Designing a minibinder against a putative Streptomyces restriction endonuclease domain

The starting design was a helical minibinder of 81 residues, and the model found no dependable way to seat it on its target, a putative restriction endonuclease domain-containing protein from Streptomyces.

Target sequence: MTVPRLAHVRADDENAWMFPPAGGWRFDQVKGLELDFDWELVDGVIAPRAQAGLWQNHVRGRLRGVLEAARAEPYQVVGGQCVMVDERNAPEPDLIVFDHRGLDFFGTECVPVEQVVLVVEVVPPGSRQDQRPLFAPSEVPYYWRVELDREQKLAVHEYWLNADTLSYFPAPSHPVHHDKLVTELPFPVEVDLDALVGF

Starting binder sequence: MSEKDKKTFEIAEETLISILEKNADKLTEAQIKLGKSLLDFSPESYIQASKKDLKILAKFANIFREEFGGDDGEDLMDLLN

Modelled complex:
């Protein structure tokens, strides 16, 4: 694949990802790309993903287990899975909850965004990462931002979709969960947040 | 990550910010979005930034500096050695 770019910048294999064509990359152009780092496609840009550390991976795994235990049909839970928003947007959120019906278990590359009901992002302190502007216009009903503070305590910011504005608003009465996450959407979930941190 | 690597990361981040600010009128929308996505790394978090993260940021900053900034400043990939 050739990359339209400024004429004096080399388009060698290692750097080609940095120079999207006019209009940005499309998923079918880049889906086989192997880079030395994790990445996702957002707004036509191959966006590197920072390497997660042990705490982040452990919290994600435990939270996935909580969601797996709480879910009912037709929902499934997966981490490290791209979501097909459109041809220029295949993000890879930390966890998703999705309706599995109709999906080809062995052939699906990215889960169609219209089947996603919850996106969960586990972010380090001070992170500017925010994919709510991507998922709200895609009509994903629920979004959780899980933040670790400087005292090594988790907080879960729960967002609900306003389908009229295609934006998220904090869940009424429980916009932020400290110590214990208790919510009924997308299904009943109750977890001691301190139990997710540490061995 | 070593203290040298942390300092290199900070220099690369500052370089990228400077390039984006000084050259906004010369960058394509996709290049601006890529630069912003690279700034979403959280080097001062409880997560240690990896050598891979540092290499990505340094390569981007160097290539953009060559394109827009001329010859000032240290080659950020040399700092990784």
């Amino acid at each position: 694949m050739t990359v339209p770019r400024l004429a004096h910048v080399r388009a060698d294999d290692e750097n080609a990802w940095m120079f999207p064509p006019a209009g940005g990359w499309r998923f079918d152009q880049v889906k086989g790309l192997e880079l030395d780092f994790d990445w996702e496609l957002v707004d036509g840009v191959i966006a590197p993903r920072a390497q997660a550390g042990l705490w982040q991976n452990h919290v994600r795994g435990r939270l996935r287990g909580v969601l797996e235990a709480a879910r009912a049909e037709p929902y499934q839970v997966v981490g490290g899975q791209c979501v097909m928003v459109d041809e220029r947007n295949a993000p890879e959120p930390d966890l998703i909850v999705f309706d599995h019906r109709g999906l080809d278990f062995f052939g699906t590359e990215c889960v169609p965004v219209e089947q996603v009901v919850l996106v969960v992002e586990v972010v380090p302190p001070g992170s500017r990462q925010d994919q709510r502007p991507l998922f709200a216009p895609s009509e994903v009903p629920y979004y959780w931002r899980v933040e670790l503070d400087r005292e090594q305590k988790l907080a879960v910011h729960e967002y609900w979709l306003n389908a009229d504005t295609l934006s998220y608003f904090p869940a009424p009465s429980h916009p932020v969960h400290h110590d214990k996450l208790v919510t009924e959407l997308p299904f009943p979930v109750e977890v001691d947040l301190d139990a997710l941190v540490g061995f | 990550m070593s203290e040298k690597d942390k300092k290199t990361f900070e220099i690369a981040e500052e370089t990228l910010i400077s390039i984006l600010e000084k050259n906004a009128d010369k960058l394509t929308e996709a290049q601006i979005k890529l630069g912003k996505s690279l700034l979403d790394f959280s080097p001062e978090s409880y997560i240690q930034a990896s050598k891979k993260d540092l290499k990505i940021l340094a390569k981007f900053a160097n290539i953009f500096r060559e394109e827009f900034g001329g010859d000032d400043g240290e080659d950020l990939m040399d700092l990784l050695n």

The structures and binding effects described here came from a structure prediction model, so they are presumably sensible estimates, but none was measured. Every substitution was made in the binder, and each variant was built on and compared with the reference, meaning the best design up to that point.

Variant 1. K52G removed a long, positively charged side chain from helix 3. With the starting pose uncertain, Lys52 had no known partner. Predicted binding was unchanged, and the glycine variant was just as hard to place.

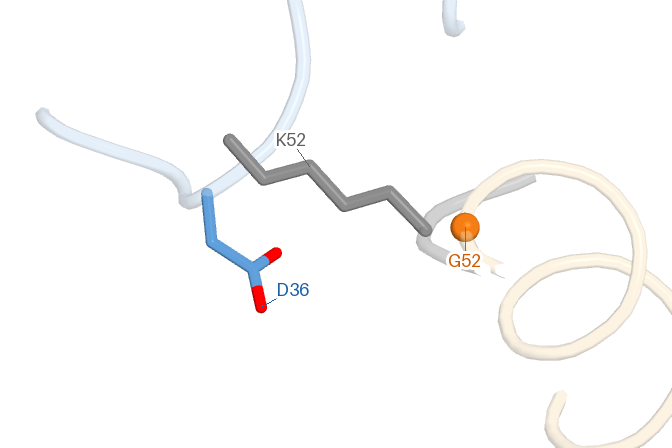
K52G near target Asp36, with the old side chain in gray, the new one in orange and target residues in blue. Dashes in these pictures mark polar contacts in a single prediction; some don't hold up in repeat predictions, and the text doesn't count them.

Variant 2. I47V shortened Ile47, a helix 2 residue with no established contacts, by one carbon. The variant scored level with the reference. Val47 formed no lasting contact with the target.

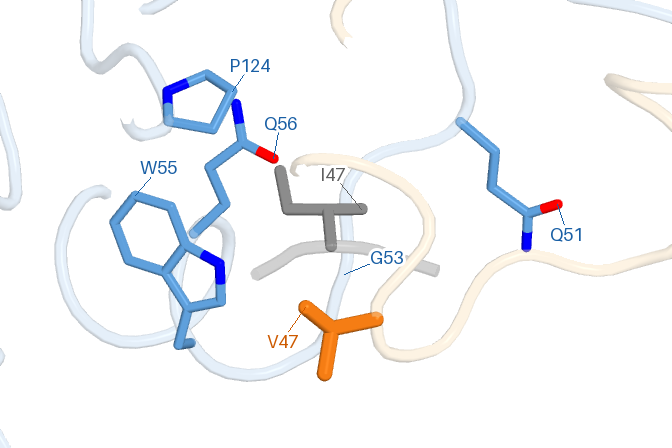
I47V with target Gln51, Trp55, Gln56 and Pro124.

Variant 3. S45W put a large aromatic ring on helix 2 in place of Ser45, whose partners were unknown. Predicted binding stayed about the same. The pose remained unresolved, so extra hydrophobic surface here was apparently not enough to seat the binder.

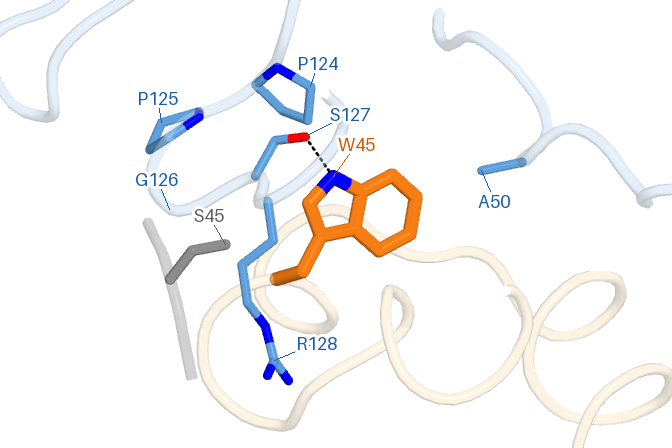
S45W beside target Ala50 and Pro124 to Arg128, with the old binder laid onto the new pose.

Variant 4. L34R and Y46F added a charge and removed a hydroxyl, both on helix 2, where neither old residue could be placed against the target. The pair was predicted to weaken binding. No pose emerged to explain why, and neither substitution was tested alone.

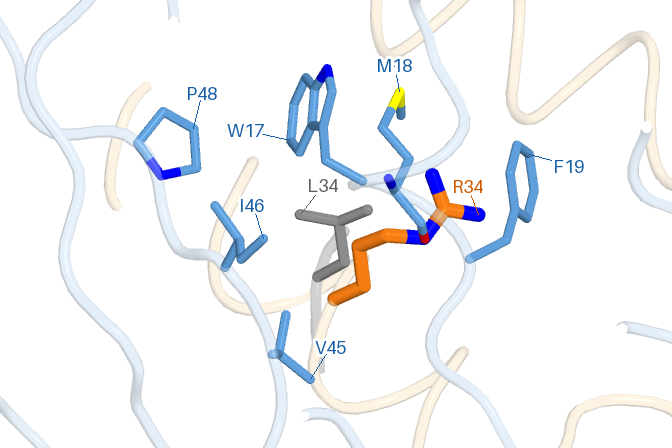
L34R with target Trp17, Met18, Phe19 and Val45.

Variant 5. L38F in helix 2 and I63Y in helix 3 replaced two aliphatic residues, both without defined contacts, with aromatic ones. Predicted binding was unchanged, and the binder's position stayed uncertain.

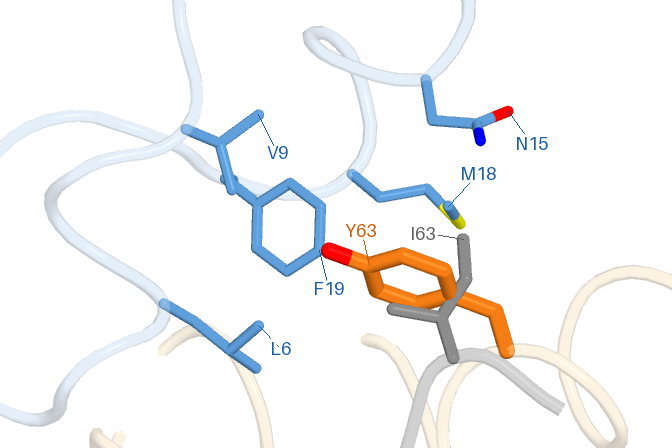
I63Y with target Asn15, Met18 and Phe19.

Variant 6. A30S added a hydroxyl to Ala30, which had no assignable partner, near the start of helix 2. The variant scored about the same as the reference. Ser30 did rest against target Pro20, but this small contact brought no evident gain.

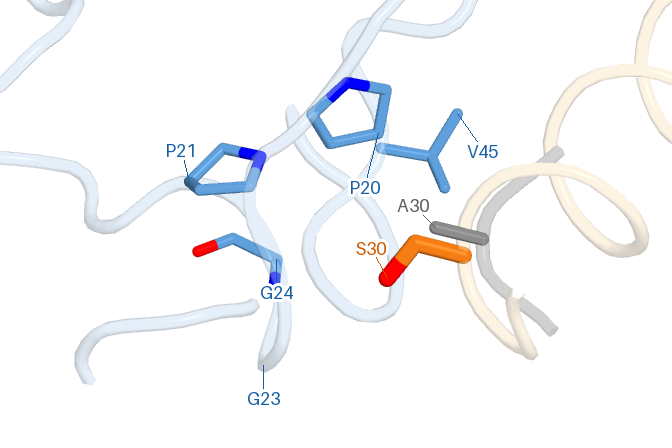
A30S with target Pro20, Gly23, Gly24 and Val45.

Variant 7. I63K exchanged the hydrophobic Ile63 of helix 3, still without known contacts, for a lysine. Predicted binding was again unchanged. With neither design reliably docked, this said little about what the position preferred.

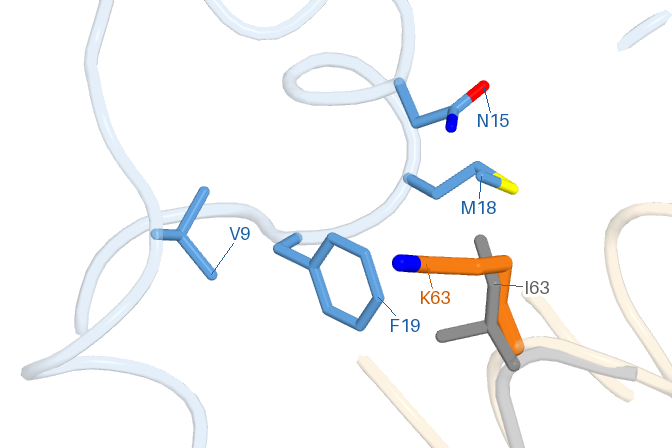
I63K with target Val9, Asn15, Met18 and Phe19.

Variant 8. F41E and S45E placed two negative charges a turn apart on helix 2, at positions with no established partners. The variant was predicted to bind more weakly and had no reliable pose. Losing an aromatic ring or crowding like charges could have been responsible, but the effects could not be separated. The starting design remained the reference.

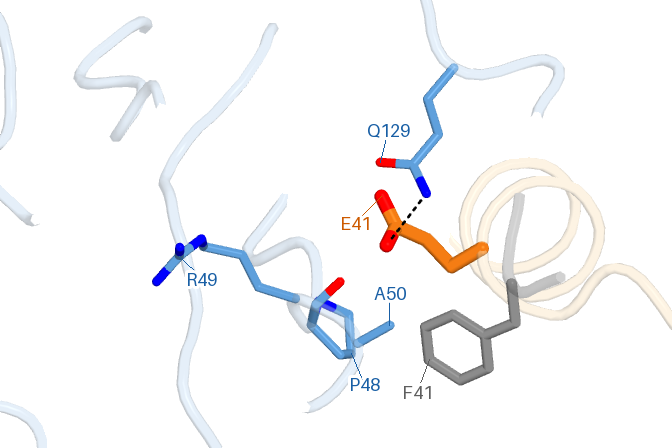
F41E with target Pro48, Arg49, Ala50 and Gln129.

Variant 9. A30Y replaced the small, unplaced Ala30 of helix 2 with tyrosine. Predicted binding was improved, and this variant became the reference. Tyr30 lay against target Met18, Pro20, Trp25, Gly44 and Val45, and hydrogen-bonded to Trp25 and the backbones of Trp17 and Ile46. A ring tipped with a hydroxyl can cover nonpolar surface while reaching polar groups beyond the range of serine, which probably helped settle a binder that had no other firm hold.

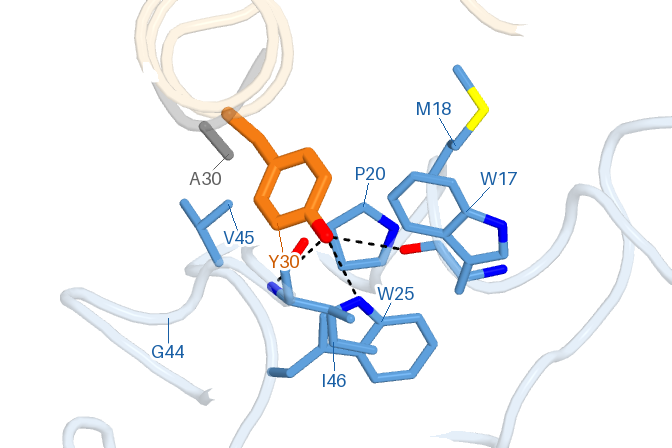
A30Y with target Trp17, Met18, Pro20, Trp25, Gly44, Val45 and Ile46.

Variant 10. F41V shrank Phe41 of helix 2, which now lay against target Arg49 and Ala50. The variant scored below the reference, and the pose became uncertain again. Valine may have been too short to reach this patch, and its branching close to the backbone also suits helices poorly.

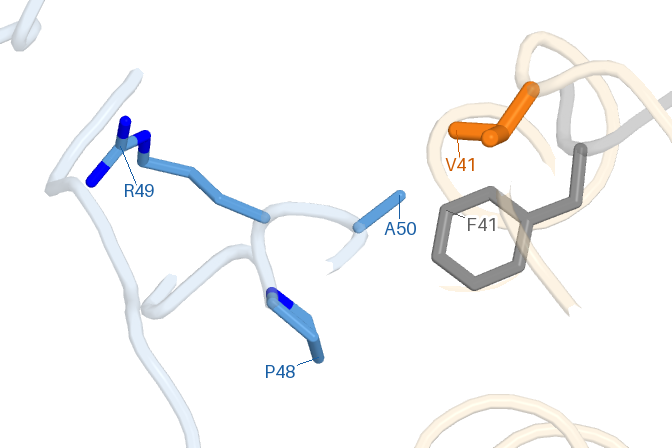
F41V with target Pro48, Arg49 and Ala50.

Variant 11. F41M replaced the same ring, with its Arg49 and Ala50 contacts, by a flexible sulfur-containing chain. Predicted binding was unchanged, and Phe41 was retained. Met41 still touched target Ala50, though not Arg49. Together with the valine result, this suggested that nonpolar reach mattered more than aromaticity.

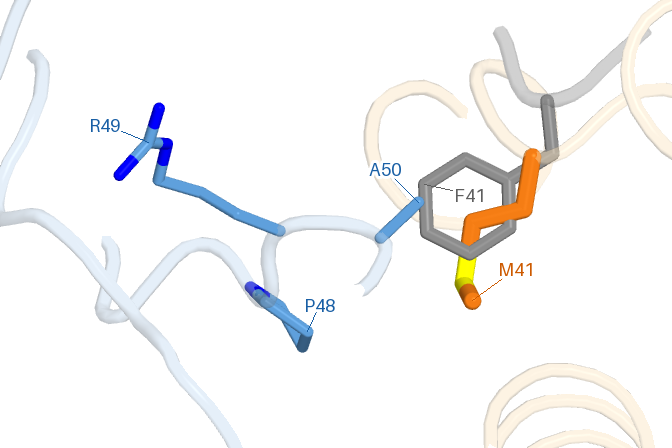
F41M with target Pro48, Arg49 and Ala50.

Variant 12. Q31I altered a helix 2 residue that only grazed target Phe19, while S50Y altered a loop serine that hydrogen-bonded to target Gln51. The variant was predicted to bind far more weakly and could no longer be placed reliably. Losing the hydrogen bond or forcing a bulky ring into the loop might have contributed, but the isoleucine could also have been responsible.

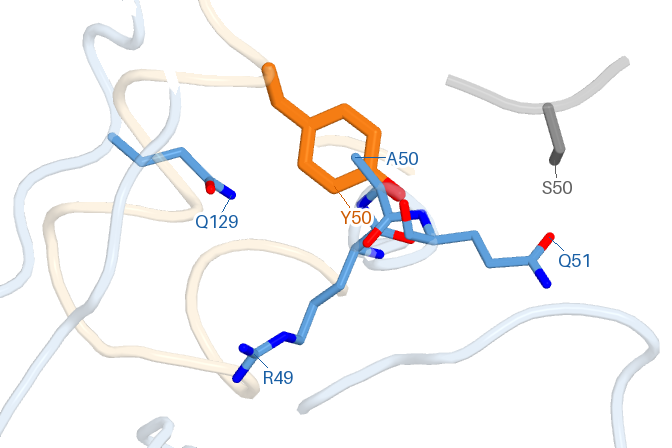
S50Y near target Arg49, Ala50, Gln51 and Gln129, with the variant laid onto the earlier design's pose.

Variant 13. E44V removed the charge from Glu44 of helix 2, which formed a salt bridge with target Arg150. The variant scored on a par with the reference and was not kept. Val44 leaned on target Pro124 instead, so either the new contact offset the loss or the salt bridge had contributed little.

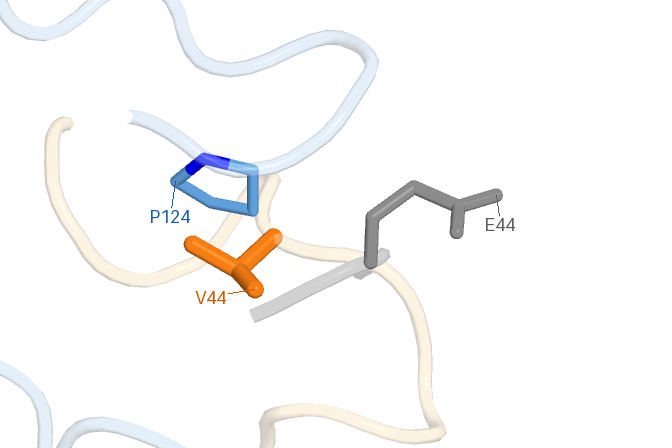
E44V with target Pro124, the old binder laid onto the new pose.

Variant 14. P43E changed Pro43 of helix 2, which had no persistent contact with the target. Predicted binding was greatly improved, making this the new reference. Glu43 formed a salt bridge with target Arg128, and binder Ser37 came to rest on target Ala47. Tyr30 shifted too, leaving target Trp25 and the Trp17 backbone for Gly24 and the Met18 backbone. Pairing opposite charges was the likeliest source of the gain, although removing a proline may also have let the helix sit differently.

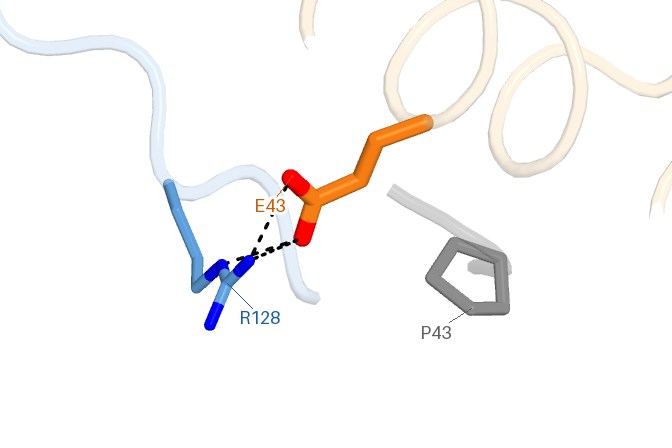
P43E with target Arg128, the old binder laid onto the new pose.

Variant 15. L34M changed a helix 2 leucine that touched target Met18, and F60L changed a helix 3 phenylalanine that touched target Trp17 and Phe37. Together they were predicted to strengthen binding, and both were carried forward. Met34 reached Trp17 and Val45 as well as Met18, while Leu60 kept the old contacts and added Met18. Tyr30 moved its hydrogen bond to the target's Gly23 backbone. Binder Lys33 settled against target Val45, giving up a salt bridge with Asp43 but escaping the like charge of Arg88. The more flexible side chains probably fitted the hydrophobic patch better, though neither could be credited individually.

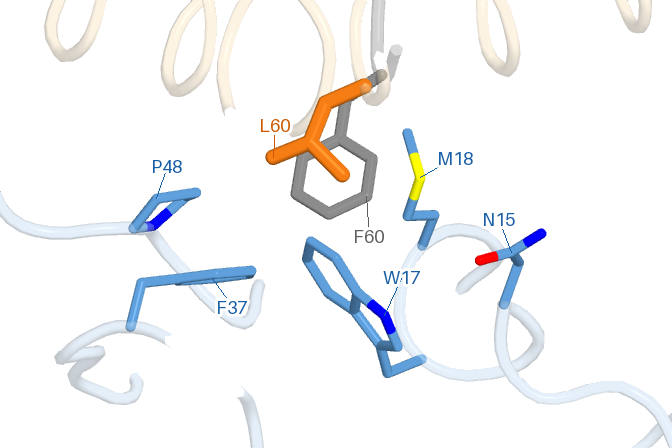
F60L with target Asn15, Trp17, Met18, Phe37 and Pro48.

Variant 16. L38Q introduced a polar amide in place of Leu38 of helix 2, which only brushed target Met18 and Pro48. Predicted binding was sharply reduced. Gln38 lay against Pro48, and binder Glu43 lost its packing against target Arg128. These modest shifts hardly explained so large a drop. The amide may have been costly to bury in nonpolar surroundings, or the leucine may have supported the binder's own fold.

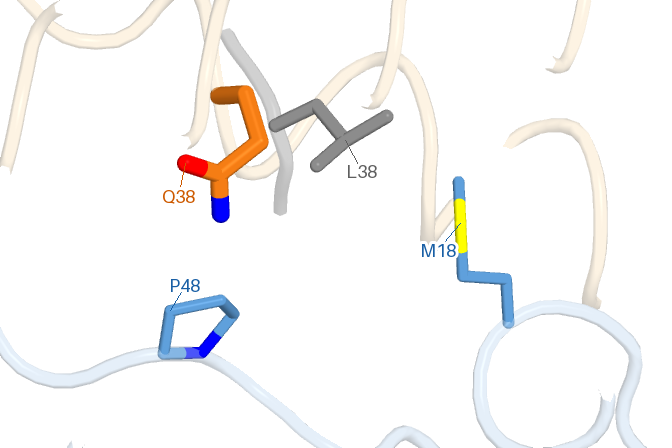
L38Q with target Met18 and Pro48.

Variant 17. Y30A and L60A trimmed two interface residues. Tyr30 had covered target Pro20, Gly23, Gly24, Gly44 and Val45 and hydrogen-bonded to the Gly23 backbone, while Leu60 had touched Trp17, Met18 and Phe37. The variant scored about level with the reference, which stood. Ala30 kept only Pro20, and Ala60 only Met18. Binder Ser50 hydrogen-bonded to target Gln51, and Lys33 left Val45 to pair with Asp43, close to Arg88 again. The remaining interface apparently sufficed without either large side chain.

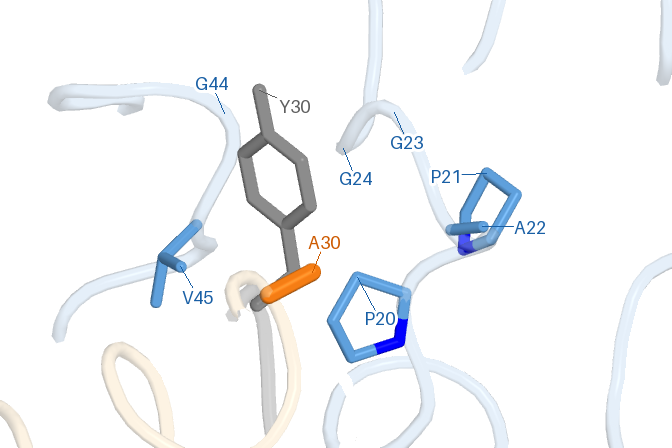
Y30A, made together with L60A, with target Pro20, Gly23, Gly24, Gly44 and Val45.

Variant 18. Y30A alone removed the same tyrosine contacts while leaving Leu60 intact. Predicted binding was unchanged, so Tyr30 stayed. Ala30 touched only target Pro20, Lys33 made the same switch toward target Asp43 and Arg88, and Glu43 lost its packing against Arg128. The tyrosine that had helped the undocked design seemed dispensable once other contacts held the pose.

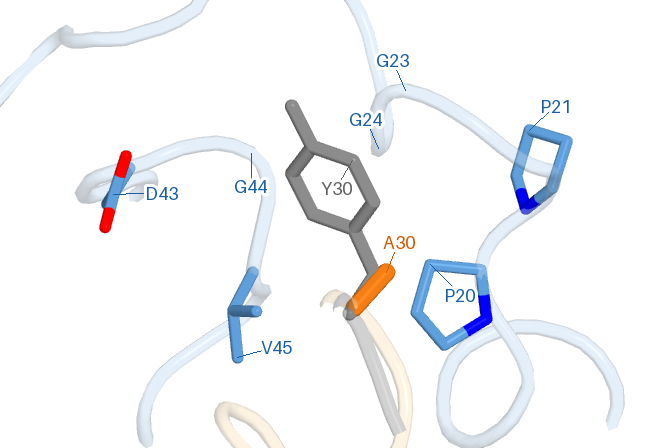
Y30A with target Pro20, Gly23, Gly24, Asp43, Gly44 and Val45.

The best design overall was variant 15, carrying A30Y, L34M, P43E and F60L. It was predicted to bind far more tightly than the starting design, through a confidently modelled interface.

Final binder sequence: MSEKDKKTFEIAEETLISILEKNADKLTEYQIKMGKSLLDFSEESYIQASKKDLKILAKLANIFREEFGGDDGEDLMDLLN

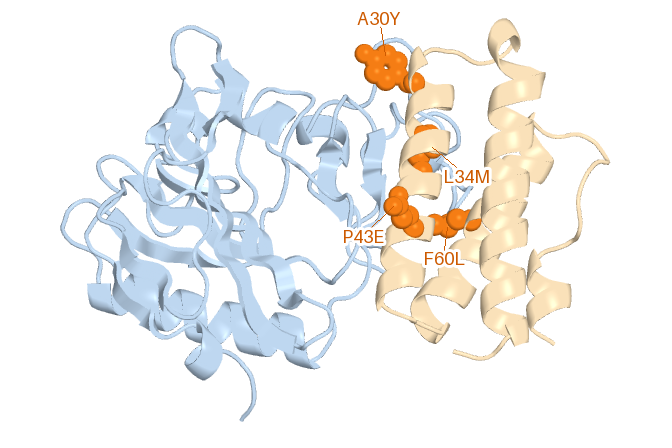
The final complex, with the target in pale blue, the binder in pale orange and the side chains that differ from the start as orange spheres.

For this target, the predictions favored a hydrophobic contact surface flanked by polar anchors. Binder Met34, Leu60, Ile63 and Phe64 gathered around target Met18, with Ile56 on Phe37 and Glu67 and Phe68 on Phe19. Further along helix 2, Ser37 met target Ala47 and Phe41 covered Pro48 to Ala50. At the target's 124–128 loop, Glu43 paired with Arg128, Glu44 hydrogen-bonded to Ser127 and the Arg128 backbone, and Ile47 touched Pro124 and Ser127. Binder Gln48 and Asp53 added hydrogen bonds to target Gln56 and the Gln51 backbone, respectively. Many of these positions were never varied in a well-docked design, so their roles rested on the modelled structure alone.

The clearest predicted preferences were for an acidic side chain at binder position 43, a long nonpolar one such as phenylalanine or methionine at 41, and leucine over glutamine at 38. Methionine at 34 and leucine at 60 were favored as a pair. Tyrosine at 30 helped establish the pose, although alanine was later tolerated there and at 60. The predictions argued against valine at 41, glutamine at 38 and the combination of Q31I with S50Y, and, on evidence from undocked designs only, against L34R with Y46F and F41E with S45E.